Designing a minibinder against a Steinhofvirus nucleotide pyrophosphohydrolase

The site on this Steinhofvirus nucleotide pyrophosphohydrolase posed a problem of mixed chemistry. Its largely helical surface set acidic side chains among tyrosines, small hydrophobic groups and amides, so a binder had to accommodate negative charge and nonpolar surface together. All structures and outcomes here came from a structure prediction model, and none was tested experimentally.

Target sequence: MEKTIANWFRASTPQPQPQNLSTQLGCHFEEVAEMLDTLNGHSEYAQYVLSNALNALEVLSNYCKENAGMITLEEGMRAEFLDAICDQVVTGMGCAVLHNMDPHFALIEVNRSNWSKFVNGQPVRDPNTQKIMKGPDYFKPDLSKFV

Starting binder, a 93-residue minibinder: SKLAERVIKMAIKQGKKILKLVKDKKLTAEAIRKKFNKILKEAGDDKELRSLIKDNAKWLLKRHKKGKLKDEIKAKYYVLAFVNSITNFLNSR

The binder faced the site with helices 3 and 4. Each candidate mutated the working design, the best binder up to that point, and was compared with it.

The first candidate combined p.Leu52Ile and p.Asp55Trp in helix 3. Binder Leu52 had grazed target Val59, and binder Asp55 had sat near the like charge of target Glu66. Predicted affinity decreased for this variant. The model could not place the binder with confidence, so there were no contacts to show whether the bulky indole or the branched isoleucine was responsible.

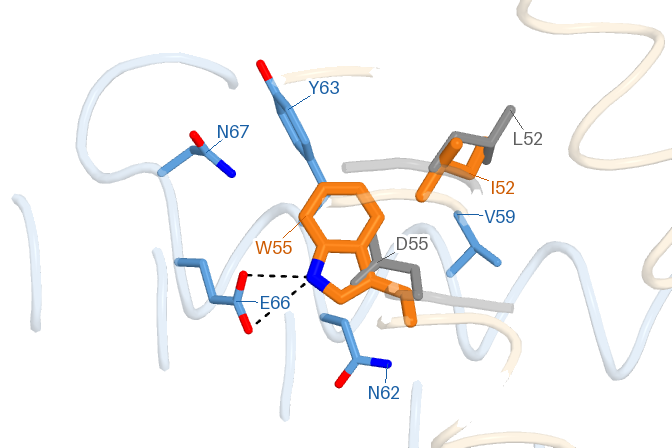
Mutations p.Asp55Trp and p.Leu52Ile near target Val59, Asn62, Tyr63, Glu66 and Asn67, with old side chains gray, new ones orange and target residues blue. Dashes in these pictures mark polar contacts in a single prediction; some don't hold up in repeat predictions, and the text doesn't count them.

Next came p.Lys66Phe in helix 3 and p.Lys74Ile in helix 4. Binder Lys66 had formed salt bridges with target Glu34 and Asp37, while Lys74 had brushed target Asn40 and Gln47. The prediction was that these may render the binder far less potent. No reliable pose emerged. A large nonpolar ring beside carboxylates might have been a poor fit, but its effect could not be separated from that of Ile74.

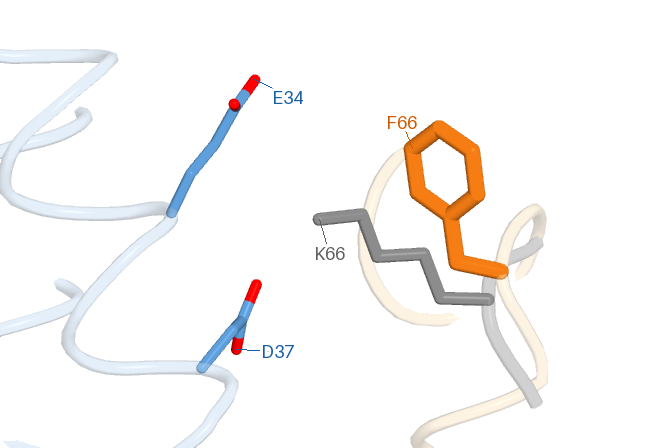
Mutation p.Lys66Phe with target Glu34 and Asp37.

Another candidate paired p.Leu52Asn with p.Lys68Arg. Binder Leu52 had lain at the edge of target Val59, and Lys68, in a binder loop, had hydrogen-bonded to the backbone of target Asp37. Per the model, the pair probably lowered affinity. The pose was again uncertain, leaving the cause unexplained.

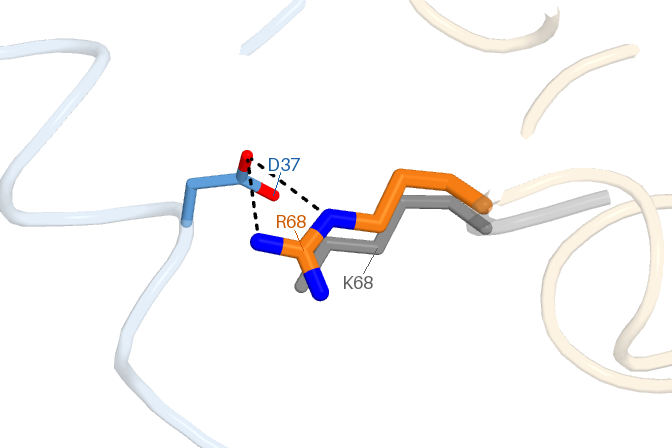
Mutation p.Lys68Arg with target Asp37.

Mutations p.Lys66Ala and p.Leu80Val shortened the binder lysine that bridged to target Glu34 and Asp37 and the helix 4 leucine that rested on target Tyr48. The result was annotated as probably a neutral change in predicted binding. Binder Val80 still reached target Tyr48, Ala66 made no lasting contact, and Lys62 lost its bridge to target Glu34. The Lys66 bridges therefore seemed dispensable, and their loss alone was unlikely to explain the earlier phenylalanine candidate.

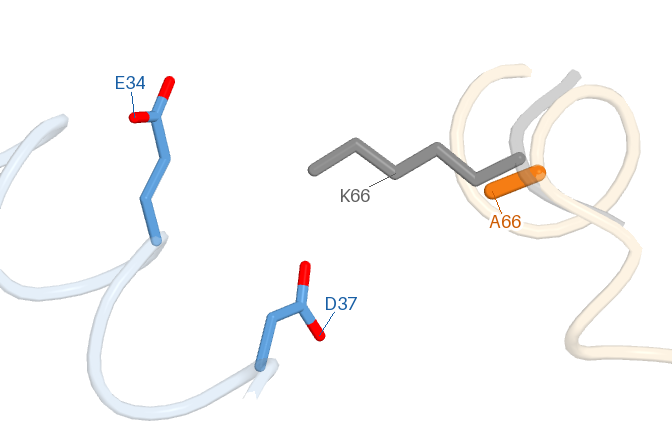
Mutation p.Lys66Ala with target Glu34 and Asp37.

The following candidate carried p.Ser51Gln and p.Asp55Tyr in helix 3. Binder Ser51 had made no consistent contact, and Asp55 had faced target Glu66. For this pair, predicted binding was higher, and it became the working design. Binder Tyr55 packed against target Val59, Asn62, Tyr63 and Glu66 and hydrogen-bonded to Glu66 and Asn67, while binder Gln51 settled on target Tyr63. Binder Lys58 traded its bridge to target Glu66 for packing on Asn62. Replacing a repulsive charge with a hydroxyl-bearing ring plausibly suited this partly polar patch, although Gln51 may have shared the credit.

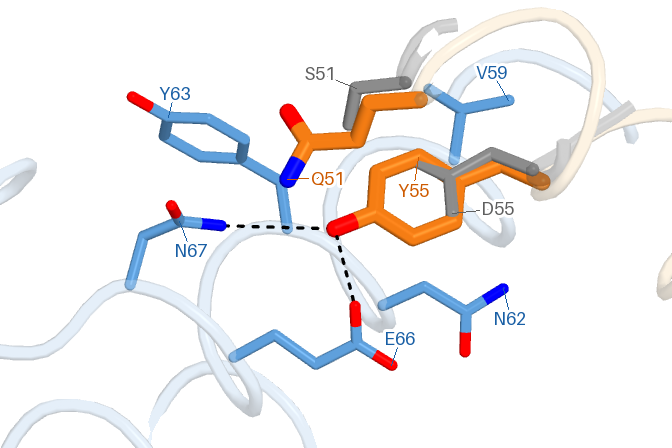
Mutations p.Asp55Tyr and p.Ser51Gln with target Val59, Asn62, Tyr63, Glu66 and Asn67.

Then came p.Met10Glu in helix 1 and p.Trp59Phe in helix 3. Binder Met10 had no stable target contact, whereas Trp59 had lain across target Leu54, Asn55 and Glu58. Predicted affinity increased for this variant, and both mutations were carried forward. Binder Phe59 covered the same residues, and Glu10 stayed out of contact. Binder Arg63 gained a bridge to target Glu58, Tyr78 reached target Leu54, and Lys58 returned from target Asn62 to Glu66, though binder Lys62 lost target Glu34. The smaller ring may have let its neighbors settle, but an indirect effect of Glu10 remained possible.

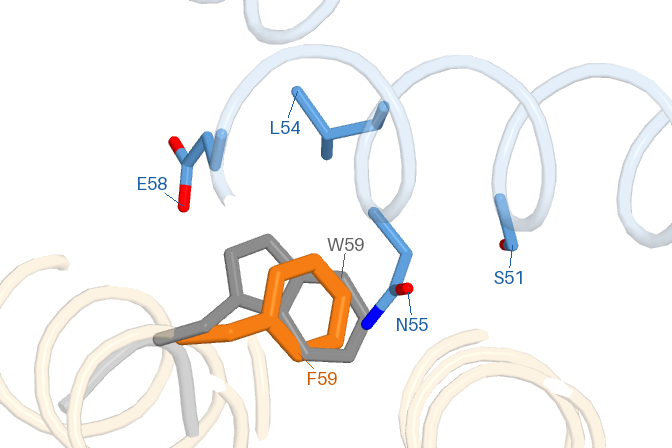
Mutation p.Trp59Phe with target Ser51, Leu54, Asn55 and Glu58.

Mutations p.Tyr55His and p.Ile73Gln replaced the binder tyrosine spanning the target patch from Val59 to Asn67 and a helix 4 isoleucine with no regular contact. In the model, these appeared to render the binder less potent. Binder His55 kept the packing and the bond to target Glu66 but missed Asn67. Binder Gln73 bonded to target Gln47, and Gln51 left target Tyr63 to bond with Glu66 and Asn67. Binder Lys76 lost target Glu44, and Tyr78 lost target Leu54. The new hydrogen bonds apparently did not make up for these losses.

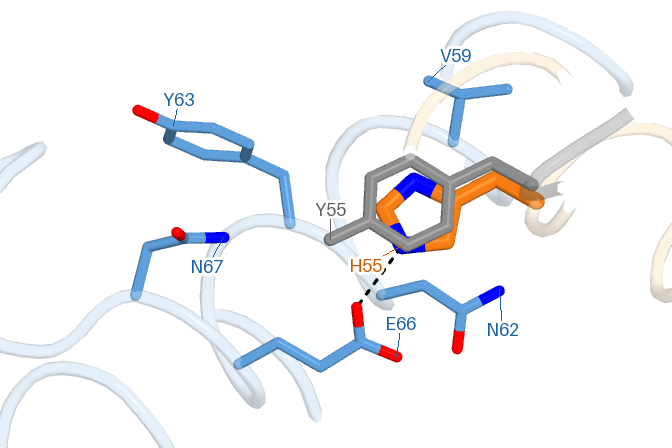
Mutation p.Tyr55His with target Val59, Asn62, Tyr63, Glu66 and Asn67.

The next pair was p.Lys58Arg and p.Lys76Ile. Binder Lys58 had bridged to target Glu66, and Lys76, in helix 4, to target Glu44. Per the model, the pair probably reduced affinity. Binder Arg58 preserved its bridge, but Ile76 made no steady contact, Tyr77 lost its hydrogen bond to target Glu44, and Gln51 slipped off target Tyr63. Leaving the Glu44 carboxylate without these partners seemed the likelier cost.

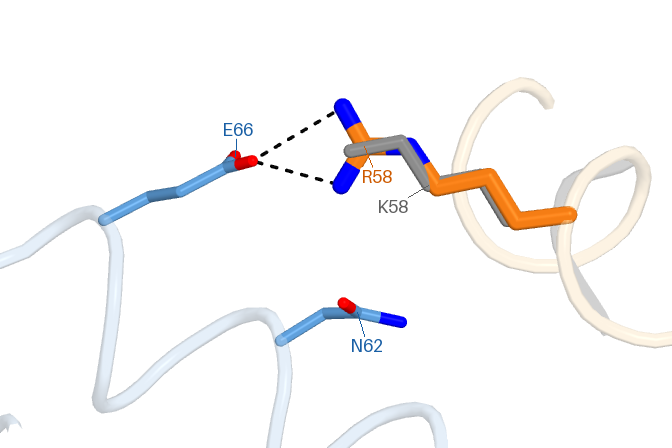
Mutation p.Lys58Arg with target Asn62 and Glu66.

Mutations p.Lys76Thr and p.Tyr77Leu altered neighbors in helix 4. Binder Lys76 had paired with target Glu44, and Tyr77 had hydrogen-bonded to that glutamate while packing on it, Gln47 and Tyr48. The computed verdict was probably a much worse binder. Binder Thr76 was out of contact, and Leu77 held only target Gln47. Binder Tyr78 and Ala81 also came away from target Leu54 and Ser51, respectively. Removing the charge, ring and hydroxyl together likely loosened this helix's hold.

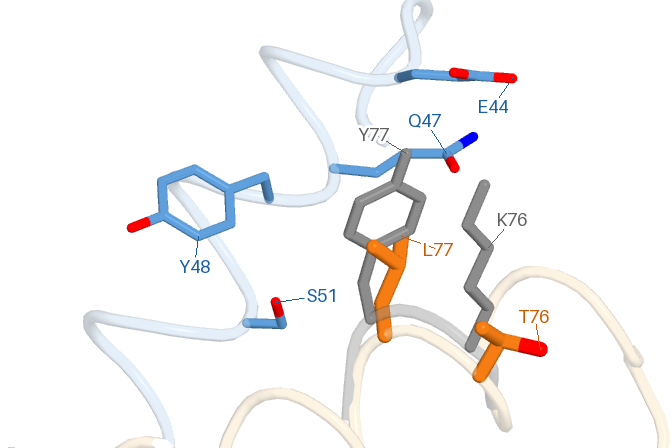
Mutations p.Tyr77Leu and p.Lys76Thr with target Glu44, Gln47, Tyr48 and Ser51.

Back in helix 3, p.Gln51Met accompanied p.Arg63Ala. Binder Gln51 had rested on target Tyr63, and binder Arg63 had bridged target Asp37 and Glu58 while packing on Leu54. For this pair, modelled binding was lower. Binder Met51 touched target Tyr63 and Asn67, but Ala63 reached nothing consistently. Binder Lys62 regained target Glu34 and the Tyr77 backbone bonded to target Ser51, while binder Lys76 and Tyr78 lost target Glu44 and Ser51, respectively. The arginine, with a charged tip for the acids and a long stem for the leucine, was probably the greater loss.

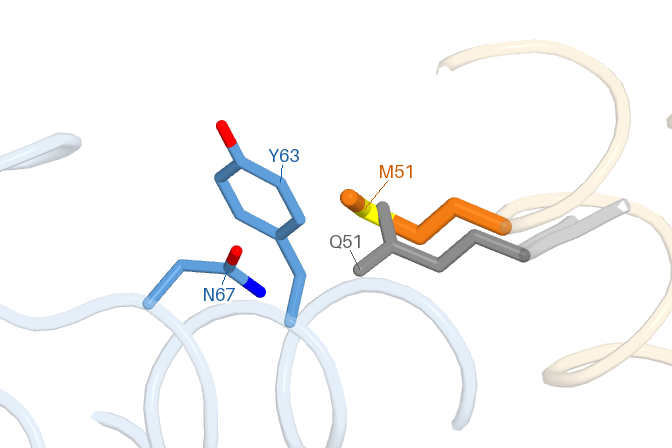
Mutation p.Gln51Met with target Tyr63 and Asn67.

A further helix 3 candidate joined p.Lys54Arg to p.Tyr55Asp. Binder Lys54 had no persistent contact, while Tyr55 had covered the patch around target Tyr63. Expected affinity decreased for this variant. Binder Arg54 stayed clear, and Asp55 packed on and bonded to target Asn62 but put negative charge beside Glu66 again. Binder Lys74 reached target Gln47, but Gln51, Phe59 and Tyr78 each lost packing. Repulsion and the missing ring were the likely causes.

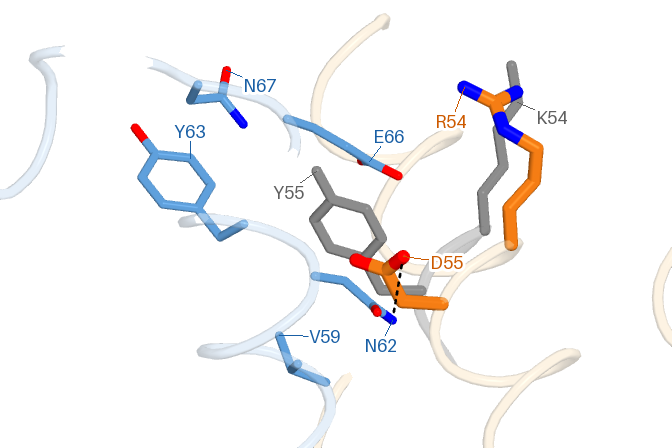
Mutations p.Tyr55Asp and p.Lys54Arg with target Val59, Asn62, Tyr63, Glu66 and Asn67.

Mutations p.Lys62Gln and p.Ala81Pro involved both interface helices. Binder Lys62 had bridged target Glu30 and Glu58, and Ala81 had sat against target Ser51 and Asn55. The model suggested that they may render the binder much less potent. Binder Gln62 only skimmed target Glu58. Binder Pro81 kept the alanine's contacts, but Lys76 and Tyr77 lost their polar links to target Glu44, and Tyr77 left target Tyr48. Proline, lacking a backbone NH, may have distorted helix 4, compounding the lost charge.

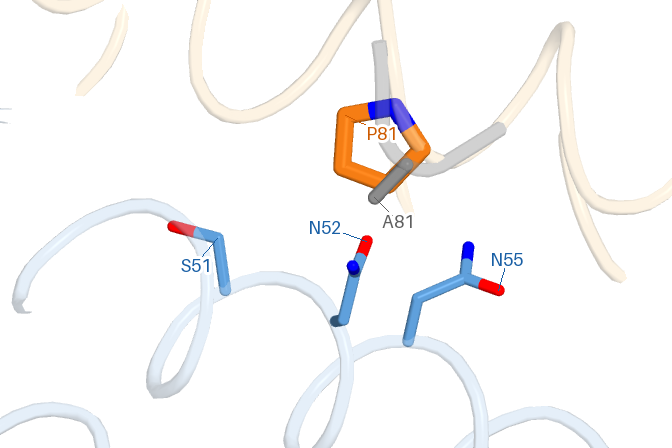
Mutation p.Ala81Pro with target Ser51, Asn52 and Asn55.

The next candidate restored starting residues through p.Glu10Met and p.Tyr55Asp. Binder Glu10 had no steady contact, and Tyr55 had packed around target Tyr63 and bonded to Glu66 and Asn67. Per the model, these probably weakened affinity. Binder Met10 stayed out of contact, Asp55 touched target Asn62 close to the like charge of Glu66, and binder Gln51, Phe59 and Tyr78 again lost packing. The same pattern with a different companion mutation pointed to position 55.

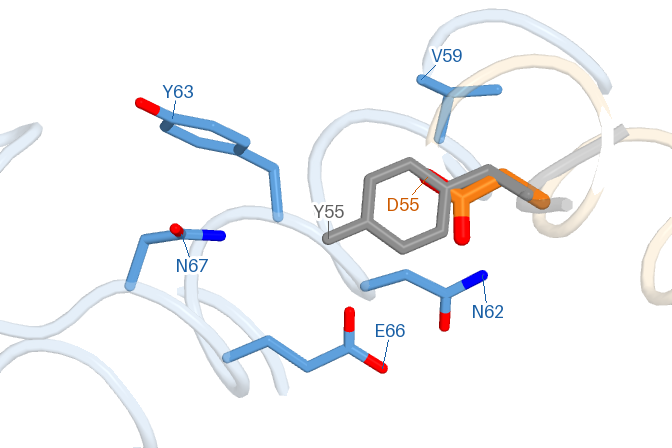
Mutation p.Tyr55Asp with target Val59, Asn62, Tyr63, Glu66 and Asn67.

Mutations p.Arg63His and p.Lys76Gly replaced the binder arginine that engaged target Asp37, Leu54 and Glu58 and the lysine paired with target Glu44. The predicted annotation was probably a worse binder. Binder His63 packed on target Leu54 and Glu58 and bonded to the latter, but missed Asp37, which binder Lys68 now bridged. Binder Lys62 shifted from target Glu30 to Glu34, Gly76 made no contact, and Tyr77 lost its bond to target Glu44. A mostly neutral histidine likely replaced arginine only in part, and glycine may have softened helix 4.

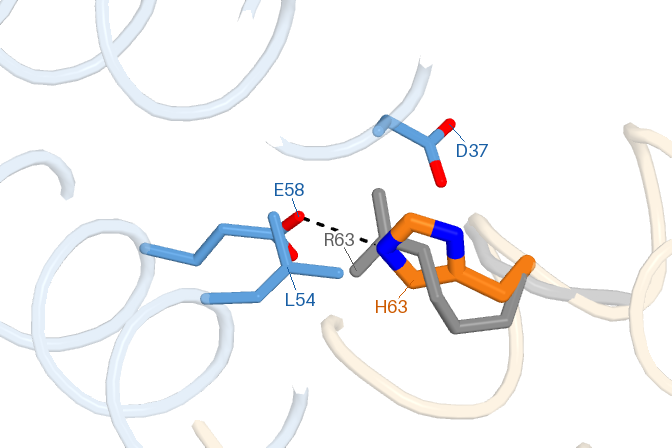
Mutation p.Arg63His with target Asp37, Leu54 and Glu58.

Then p.Lys41Glu in helix 2 was combined with p.Tyr55His. Binder Lys41 had no regular target contact, whereas Tyr55 had stretched from target Val59 to Asn67. For this pair, computed binding was lower. Binder Glu41 made no contact, and His55 kept the bond to target Glu66 but missed Val59 and Asn67. Binder Gln51 moved from target Tyr63 to Glu66, and Lys76 lost target Glu44. Both histidine candidates thus suggested that the shorter ring served this patch less well.

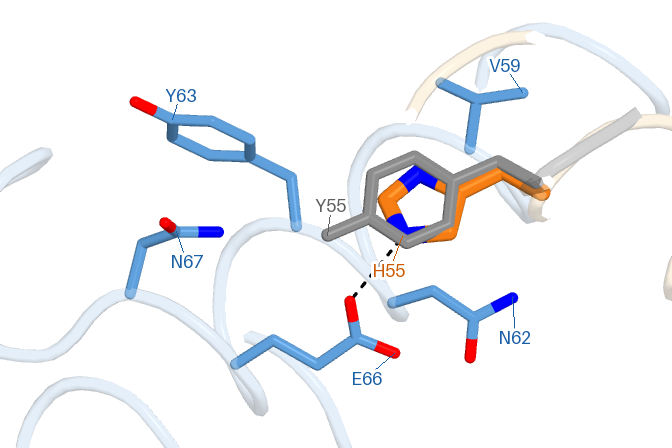
Mutation p.Tyr55His with target Val59, Asn62, Tyr63, Glu66 and Asn67.

In helix 4, p.Tyr78Leu came with p.Ala81Ile. Binder Tyr78 had packed on target Ser51 and Leu54, and Ala81 on target Ser51 and Asn55. Predicted affinity decreased sharply for this variant. Binder Leu78 scarcely reached target Ser51, while Ile81 extended to target Tyr48 and Asn52 as well. Binder Lys66 gained packing on target Asp37, but Phe59 lost target Glu58 and Lys76 lost target Glu44. Despite its wider contact, isoleucine may have wedged the helices apart, and the missing tyrosine could also have mattered.

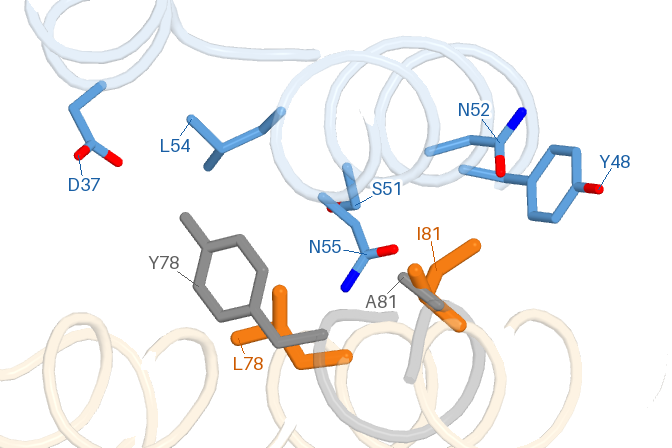
Mutations p.Ala81Ile and p.Tyr78Leu with target Asp37, Tyr48, Ser51, Asn52, Leu54 and Asn55.

Mutations p.Leu27Val and p.Phe82Met changed a binder loop leucine with no stable contact and a helix 4 phenylalanine that grazed target Asn55. The prediction was that they may render the binder more potent, and the candidate became the working design. Binder Val27 stayed out of contact, Met82 still only grazed target Asn55, and binder Tyr78 lost target Leu54. The contacts did not explain the gain.

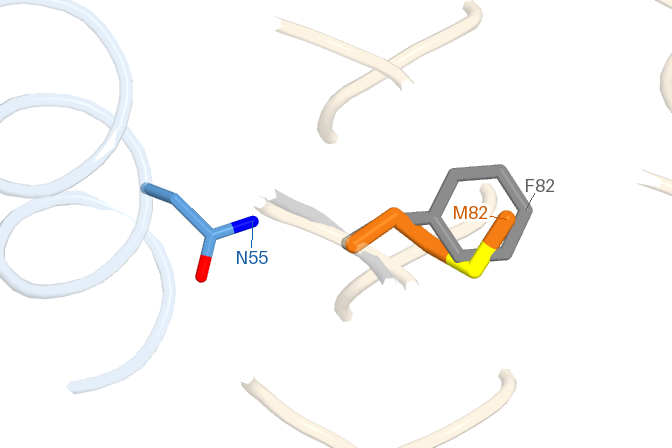
Mutation p.Phe82Met with target Asn55.

That candidate was the best overall, with a confidently modelled interface and predicted binding far better than at the start. It carried p.Met10Glu, p.Leu27Val, p.Ser51Gln, p.Asp55Tyr, p.Trp59Phe and p.Phe82Met.

Final binder: SKLAERVIKEAIKQGKKILKLVKDKKVTAEAIRKKFNKILKEAGDDKELRQLIKYNAKFLLKRHKKGKLKDEIKAKYYVLAMVNSITNFLNSR

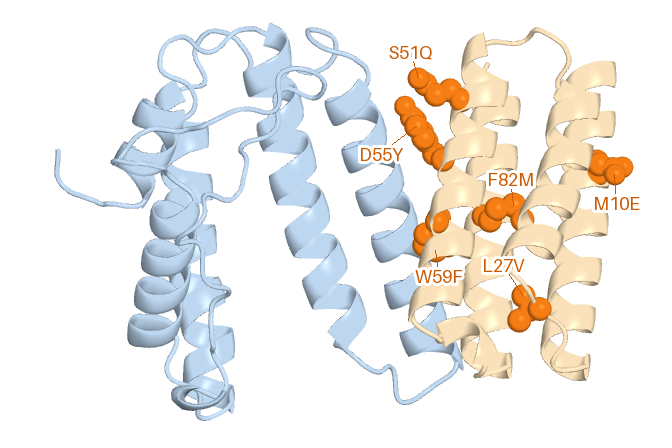
The final complex, with the target pale blue, the binder pale orange and side chains that differ from the start as orange spheres.

Although paired mutations left individual credit uncertain, the predictions favored aromatic packing flanked by positive charge. On binder helix 3, they favored tyrosine at 55 against target Val59, Asn62, Tyr63 and Glu66, and phenylalanine at 59 over target Leu54, Asn55 and Glu58. Binder Lys58 suited target Glu66, while Lys62 and Arg63 served the acidic cluster of target Glu30, Asp37 and Glu58. Binder Leu52, Asn56 and the loop residue Lys68 added contacts with target Val59, Asn55 and the Asp37 backbone, respectively.

On binder helix 4, the predictions favored Lys76 and Tyr77 around target Glu44, Tyr78 on target Ser51, and a small alanine at 81. Binder positions 66 and 80 tolerated smaller side chains. They disfavored candidates that put an acid or histidine at binder position 55, removed the positive charge at 62, 63 or 76, swapped either helix 4 tyrosine for leucine, or placed proline or isoleucine at 81.